Client: The target is a bacterial DUF4304 domain-containing protein.

Target sequence: MQTNSMLELARETRKKIRGVFRERVDTIAGYDFVDEPNHQMFKLNFAAYNYSWVQFNYENDFFEIYVFFNSDEGLLLSKENSRYSEISDWDSYLKEIMTKIESHIPEKYLKAKGWR

Starting minibinder: DLIEELIYIPPPSKDPEINEKFSNIVHAKQKDLLKKFREVAKKHKAKLERARVIILEDNSVIFSFLVNSEEVIKKIKELIYEYIKEVLEELKAQ

Folding the sequences together gives this model.
Amino acid sequence: MQTNSMLELARETRKKIRGVFRERVDTIAGYDFVDEPNHQMFKLNFAAYNYSWVQFNYENDFFEIYVFFNSDEGLLLSKENSRYSEISDWDSYLKEIMTKIESHIPEKYLKAKGWR
Amino acid sequence: DLIEELIYIPPPSKDPEINEKFSNIVHAKQKDLLKKFREVAKKHKAKLERARVIILEDNSVIFSFLVNSEEVIKKIKELIYEYIKEVLEELKAQ
């Protein structure tokens, strides 16, 4: 069964993120859905560690993962030109992303909030 | 100049399956709704930017838009509530 809408694919992606991050992320919001034959798009946004804002962008099989700390400029955590369909193990991939996000958070903050 | 409006619609039920159907209908009809927002803004010669339908993990919905006219904001809110009424009626028919 193929995914019939970007809402369905976004829900699948949200489940992958929730499954790895668990309580480290707040409510995952989906928006900017486009369901056209030649344009398939969605975005997901959430806070990680109650510290950083994360954006997952999907467009025509490409995806990007940005993290924003205290600026308007995002840090790209995914590899350039990453393709959604080419990731065979989302659990491992997202665990690496989670580790990258955590590495940019001050150790004192992590301990104070009980993440360590 | 531009005013950001966020309109929150809570999930209509305690049953997660009903809430998923609710957000599916909202998603399916959003193109027609967003078109109506643009038409209202054009009619009143107002600027409307970044009209979005945000679907949350619990299947609640946020309508987000940036507009430079309080009159258009009022009309868009009326469109949203009328739209939600229609979605809820369709949901009951399923």
């Amino acid at each position: 069964m193929q995914t019939n809408s970007m809402l369905e694919l976004a829900r699948e992606t949200r489940k992958k993120i929730r499954g790895v991050f668990r309580e480290r992320v707040d409510t995952i919001a989906g928006y900017d859905f486009v369901d056209e034959p030649n344009h398939q798009m969605f975005k997901l946004n959430f806070a990680a560690y109650n510290y950083s804002w994360v954006q997952f962008n999907y467009e025509n099989d490409f995806f990007e993962i940005y993290v924003f700390f205290n600026s308007d400029e995002g840090l790209l955590l995914s590899k350039e030109n990453s393709r959604y369909s080419e990731i065979s193990d989302w659990d491992s991939y997202l665990k690496e992303i989670m580790t990258k996000i955590e590495s940019h958070i001050p150790e004192k903050y992590l301990k104070a909030k009980g993440w360590r | 100049d531009l005013i950001e409006e966020l309109i929150y619609i809570p999930p209509p039920s305690k049953d997660p399956e009903i809430n998923e159907k609710f957000s599916n209908i909202v998603h399916a009809k959003q193109k027609d709704l967003l078109k109506k927002f643009r038409e209202v803004a054009k009619k009143h010669k107002a600027k409307l930017e970044r009209a979005r339908v945000i679907i949350l993990e619990d299947n609640s919905v946020i309508f987000s838009f940036l507009v430079n006219s309080e009159e258009v904001i009022k009309k868009i809110k009326e469109l949203i509530y009328e739209y939600i009424k229609e979605v809820l009626e369709e949901l009951k028919a399923q």

Consultant: Every structure and binding outcome here is computed rather than measured.

Client: Does K31→L + E57→D in the binder give the target a stronger partner?

Consultant: No, a far weaker one is predicted. Leucine loses the salt bridge from the binder's first helix to target E36. In the loop, the shorter aspartate still pairs with target R18, but gives up packing against R14 and the backbone-to-backbone hydrogen bond with I28. The binder also shifts, and either swap could be responsible.

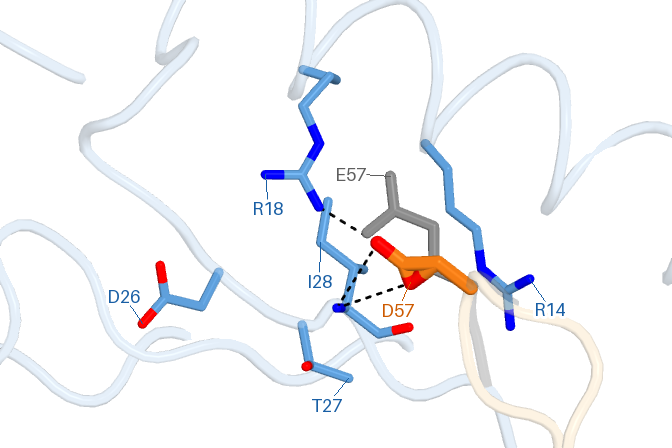
E57→D near target R14, R18 and I28, with the old side chain gray, the new one orange and target residues blue. Here and below, any dashes link polar atoms that lie close in one sampled model; a bond that most other predictions lack is treated as absent in the text.

Client: How does I55→Y + E57→I affect affinity?

Consultant: Predicted affinity falls sharply. Binder I55, on the second strand, rests against target L7 and F33, where tyrosine may be too bulky. Isoleucine at 57 has no charge to offer target R18. The mutant has no reliable placement, so both reasons are inferences.

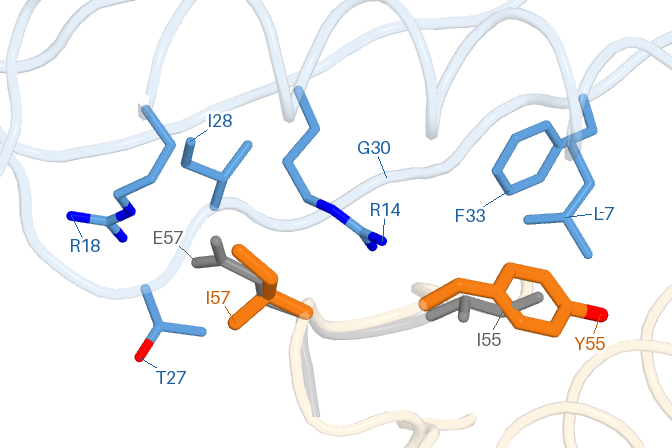
I55→Y + E57→I overlaid on the baseline pose, near target L7, R18 and F33.

Client: What does S23→D + E57→M do to the strength of the complex?

Consultant: It greatly weakens the modelled complex, leaving its arrangement uncertain. Binder S23 hydrogen-bonds to target R11, which an aspartate might suit. Any such benefit seems insufficient when methionine removes the charge facing target R18.

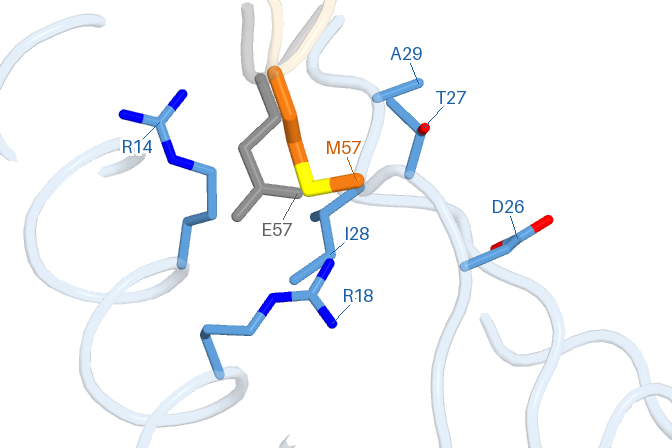
E57→M overlaid on the baseline pose, near target R14, R18 and I28.

Client: Does H27→K + L56→S make a stronger partner?

Consultant: No, a much weaker one is expected. Binder H27 lies against target L7 and F33 and hydrogen-bonds to D35, while binder L56 covers target T27 and A29. Losing both the ring and the leucine probably costs packing, though the new contacts cannot be assigned.

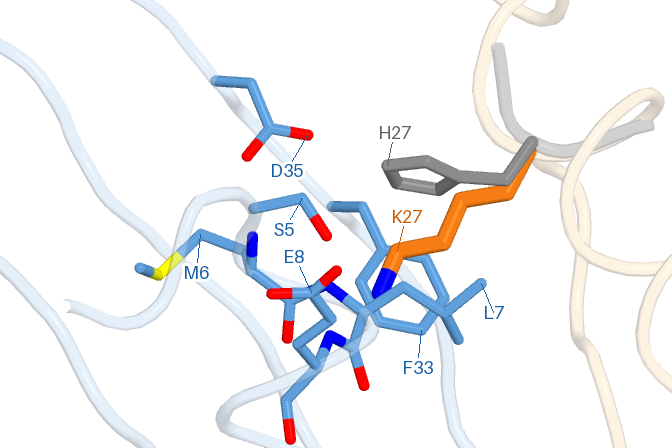
H27→K overlaid on the baseline pose, near target L7, F33 and D35.

Client: Evaluate the effect of L56→I + E57→N on affinity.

Consultant: Computed affinity drops steeply, with no dependable binding geometry. Isoleucine branches closer to the backbone and may fit target T27 and A29 differently. Asparagine is polar but neutral, so it cannot replace the salt bridge to target R18.

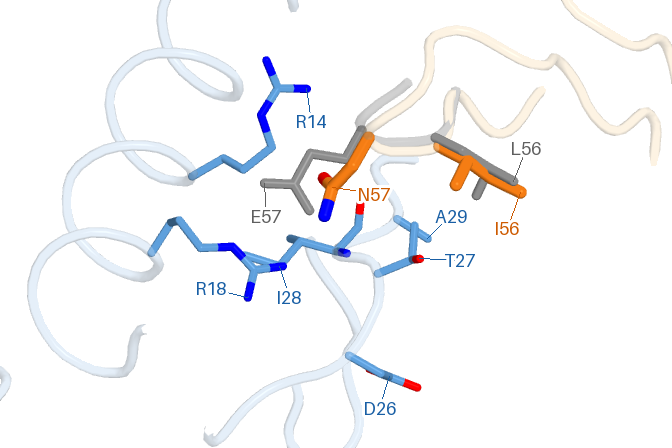
L56→I + E57→N overlaid on the baseline pose, near target R18, T27 and A29.

Client: What does H27→I + Q30→N do to the complex?

Consultant: Nothing notable to its predicted strength, so the starting design remains the baseline. Isoleucine keeps contact with target L7 and F33 and adds N4, perhaps offsetting the lost hydrogen bond to D35. Binder Q30 only grazes target F33, and asparagine makes no lasting contact.

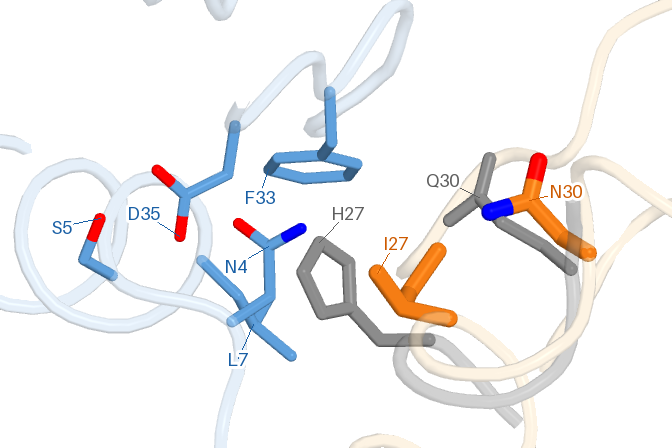
H27→I + Q30→N near target N4, L7, F33 and D35.

Client: Does H27→Y + I55→L give the target a stronger partner?

Consultant: Yes, a stronger one is predicted, and it becomes the baseline. Tyrosine touches target N4, L7 and F33 while keeping the hydrogen bond to D35, a combination that may explain the gain. Leucine retains target F33 and the backbone bond to G30, but loses L7. Elsewhere, binder E57 gains packing against target I28, while binder E20, S23 and N59 lose hydrogen bonds to target R11. Neither swap can take sole credit.

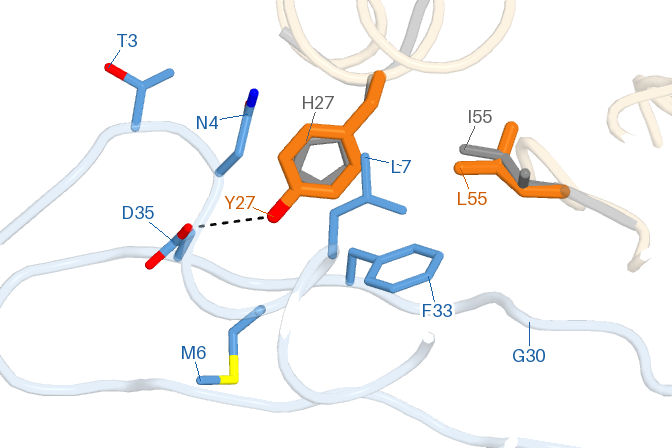
H27→Y + I55→L near target N4, L7, G30, F33 and D35.

Client: How does affinity respond to L56→I + E57→W?

Consultant: It is predicted to fall far below the new baseline. No trustworthy pose emerges, but tryptophan puts a large neutral ring where glutamate pairs with target R18. Isoleucine may also disturb the neighbouring fit against target T27 and A29.

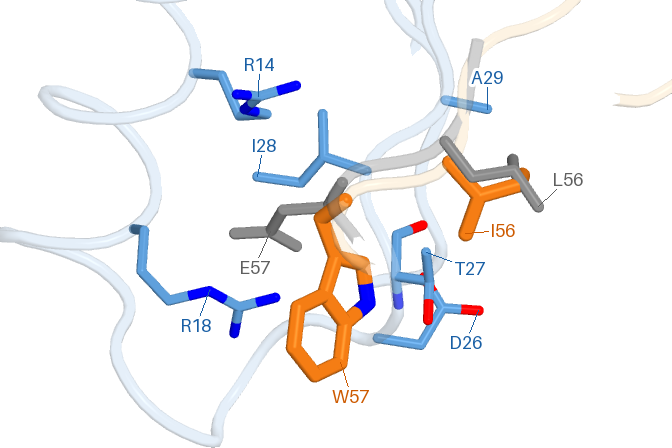
L56→I + E57→W overlaid on the baseline pose, near target R18, T27 and A29.

Client: What does L55→Q + E57→D do to the strength of the complex?

Consultant: It severely weakens the predicted complex, and the binder's position is unresolved. Glutamine brings a polar group to the hydrophobic contact with target F33. Aspartate keeps the charge, but may be too short to serve target R18 while the backbone pairs with I28.

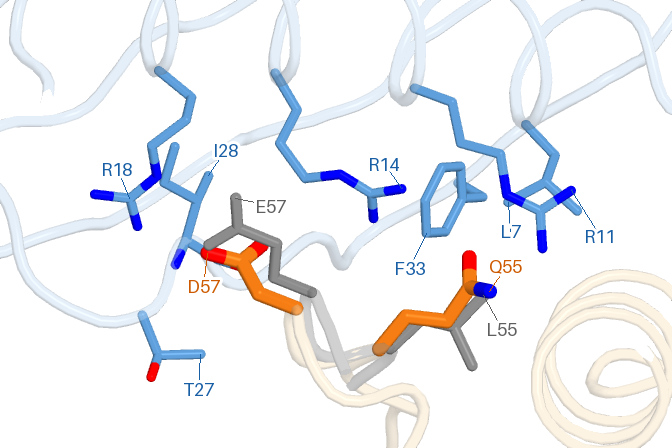
L55→Q + E57→D overlaid on the baseline pose, near target R18, I28 and F33.

Client: Is the N24→G + R52→S mutant a stronger partner?

Consultant: No, a weaker one is predicted. Glycine removes the helix side chain that hydrogen-bonds to target R11, and may loosen the helix. Serine gives up arginine's packing against target Y31 and D32 and its salt bridge to D32. Binder E20 and S23 regain hydrogen bonds to target R11, though E20 loses its salt bridge there.

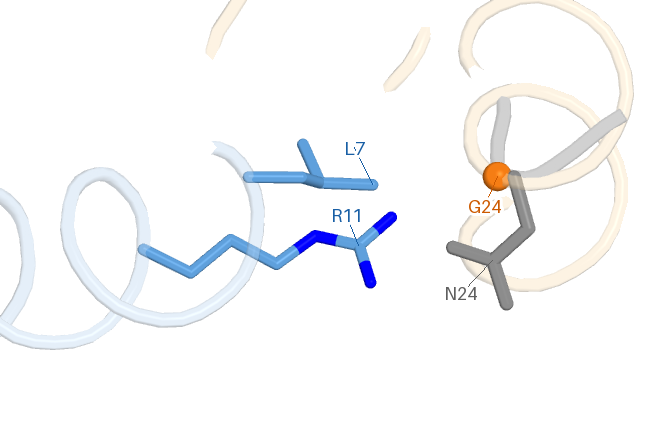
N24→G near target L7 and R11.

Client: Evaluate the effect of I9→R + N24→D on affinity.

Consultant: Predicted affinity increases, and both swaps join the baseline. Aspartate turns the hydrogen bond with target R11 into a salt bridge with almost no change in size, and binder E20 recovers a backbone hydrogen bond to that arginine. Binder position 9, on the first strand, has no stable target contact before or after. The new charge pair is the likelier cause, but no mutant separates the two.

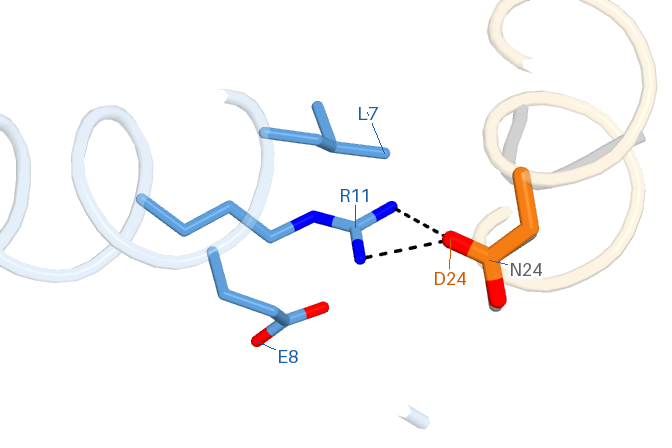
N24→D near target L7, E8 and R11.

Client: What does L56→V + E57→H do to the complex?

Consultant: It is expected to weaken it greatly. Valine offers target T27 and A29 less surface than leucine, and histidine lacks the negative charge that suits target R18. These are likely costs only, since the mutant's placement is uncertain.

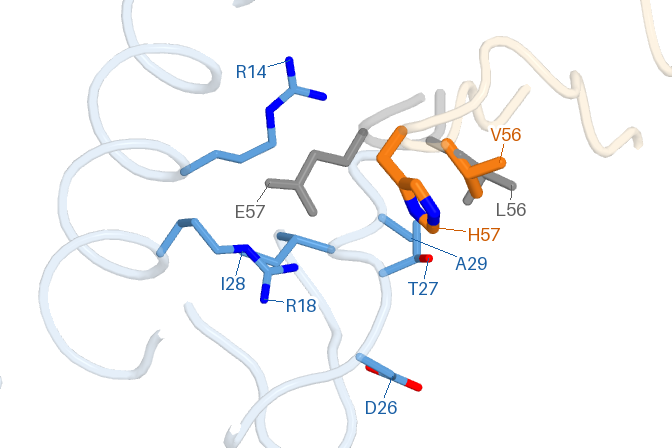
L56→V + E57→H overlaid on the baseline pose, near target R18, T27 and A29.

Client: Does D24→Y + E57→K make a stronger partner than the baseline?

Consultant: No, a far weaker one is predicted, without a credible docked arrangement. The swaps remove the acids paired with target R11 and R18, and lysine probably adds repulsion near target R14 and R18.

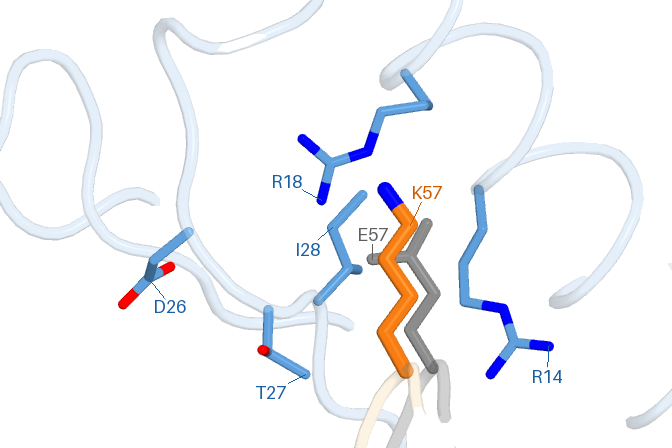
E57→K overlaid on the baseline pose, near target R14, R18 and I28.

Client: How does E20→W + E57→M affect affinity?

Consultant: Modelled affinity decreases sharply. Binder E20 lies against target R11, and binder E57 pairs with target R18. Hydrophobic replacements plausibly suit these arginines poorly, although where the new side chains settle is unclear.

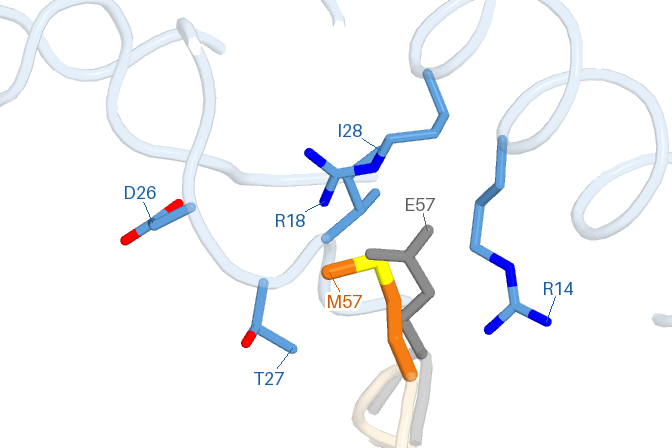
E57→M overlaid on the baseline pose, near target R14, R18 and I28.

Client: What does Y27→F + I54→M do to the strength of the complex?

Consultant: It weakens the predicted complex by a wide margin. Phenylalanine still meets target L7 and F33 but lacks the hydroxyl to bond with D35. Methionine, like isoleucine, touches target Y31. Binder R52 loses its salt bridge to target D32, and binder E57 its backbone pairing with target I28, suggesting a disturbed strand. Hydrogen bonds gained by binder S23 and L56, to target R11 and R14 respectively, evidently do not compensate. Either swap could be the cause.

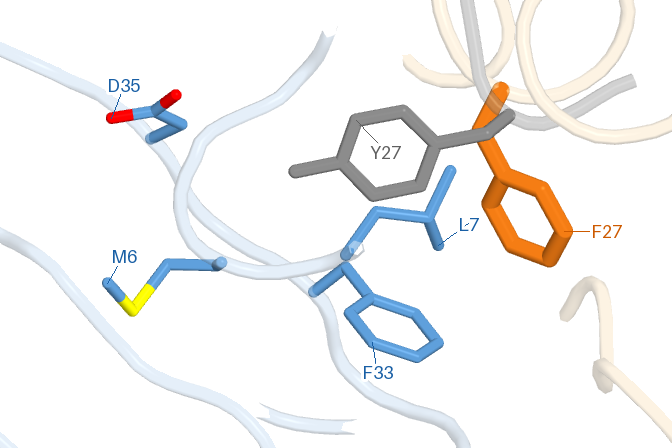
Y27→F near target L7, F33 and D35.

Client: Does K31→R + R52→H give the target a stronger partner?

Consultant: No, a weaker one is expected. Arginine preserves the salt bridge to target E36, and histidine stays against target Y31. The salt bridge to target D32 disappears, which may outweigh relief from the like charge of target K43 nearby.

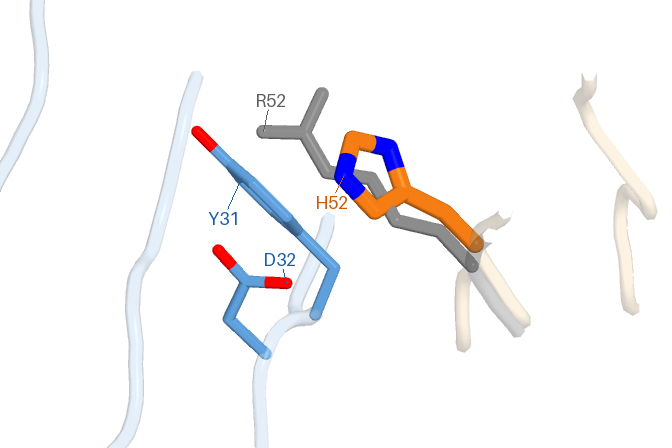
R52→H near target Y31 and D32.

Client: Evaluate the effect of R52→T + L55→Q on affinity.

Consultant: Computed affinity is far lower, and the binder cannot be placed with confidence. Threonine cannot form a salt bridge with target D32, and glutamine is probably a poorer neighbour than leucine for target F33.

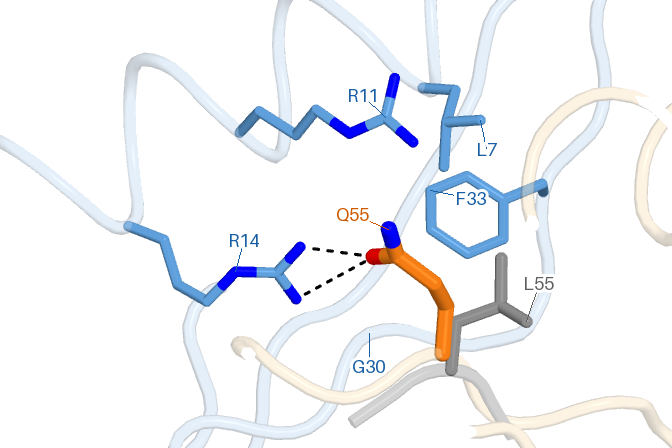
L55→Q near target L7, G30 and F33.

Client: Which design comes out best overall?

Consultant: The one carrying I9→R + N24→D + H27→Y + I55→L. It is predicted to bind far better than the start, with a confidently modelled interface.

Final sequence: DLIEELIYRPPPSKDPEINEKFSDIVYAKQKDLLKKFREVAKKHKAKLERARVILLEDNSVIFSFLVNSEEVIKKIKELIYEYIKEVLEELKAQ

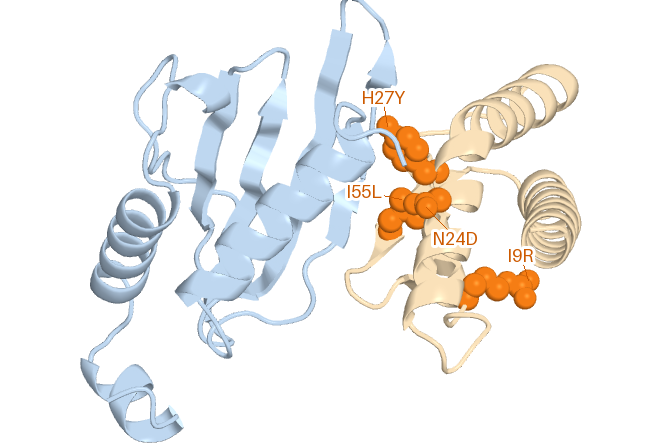
The whole final complex, with the target pale blue, the binder pale orange and side chains that differ from the start as orange spheres.

Client: What does this target want from a binder?

Consultant: The predictions favor a strand and loop whose backbone pairs with target G30 and I28. Hydrophobic side chains at binder positions 54, 55 and 56 cover target Y31, F33 and the T27 and A29 pair respectively. Charges flank them: arginine at 52 for target D32, and glutamate at 57 for target R18.

On the binder's helix, they favor E20 and D24 around target R11, and a positive residue at 31 for target E36. Tyrosine at 27 can both lie against target L7 and F33 and hydrogen-bond to D35.

They argue against polar residues at binder positions 55 and 56, shortening R52 and, above all, replacing E57, since every mutant that does so fares far worse, even with aspartate. All swaps come in pairs, so each preference for a single position remains an inference.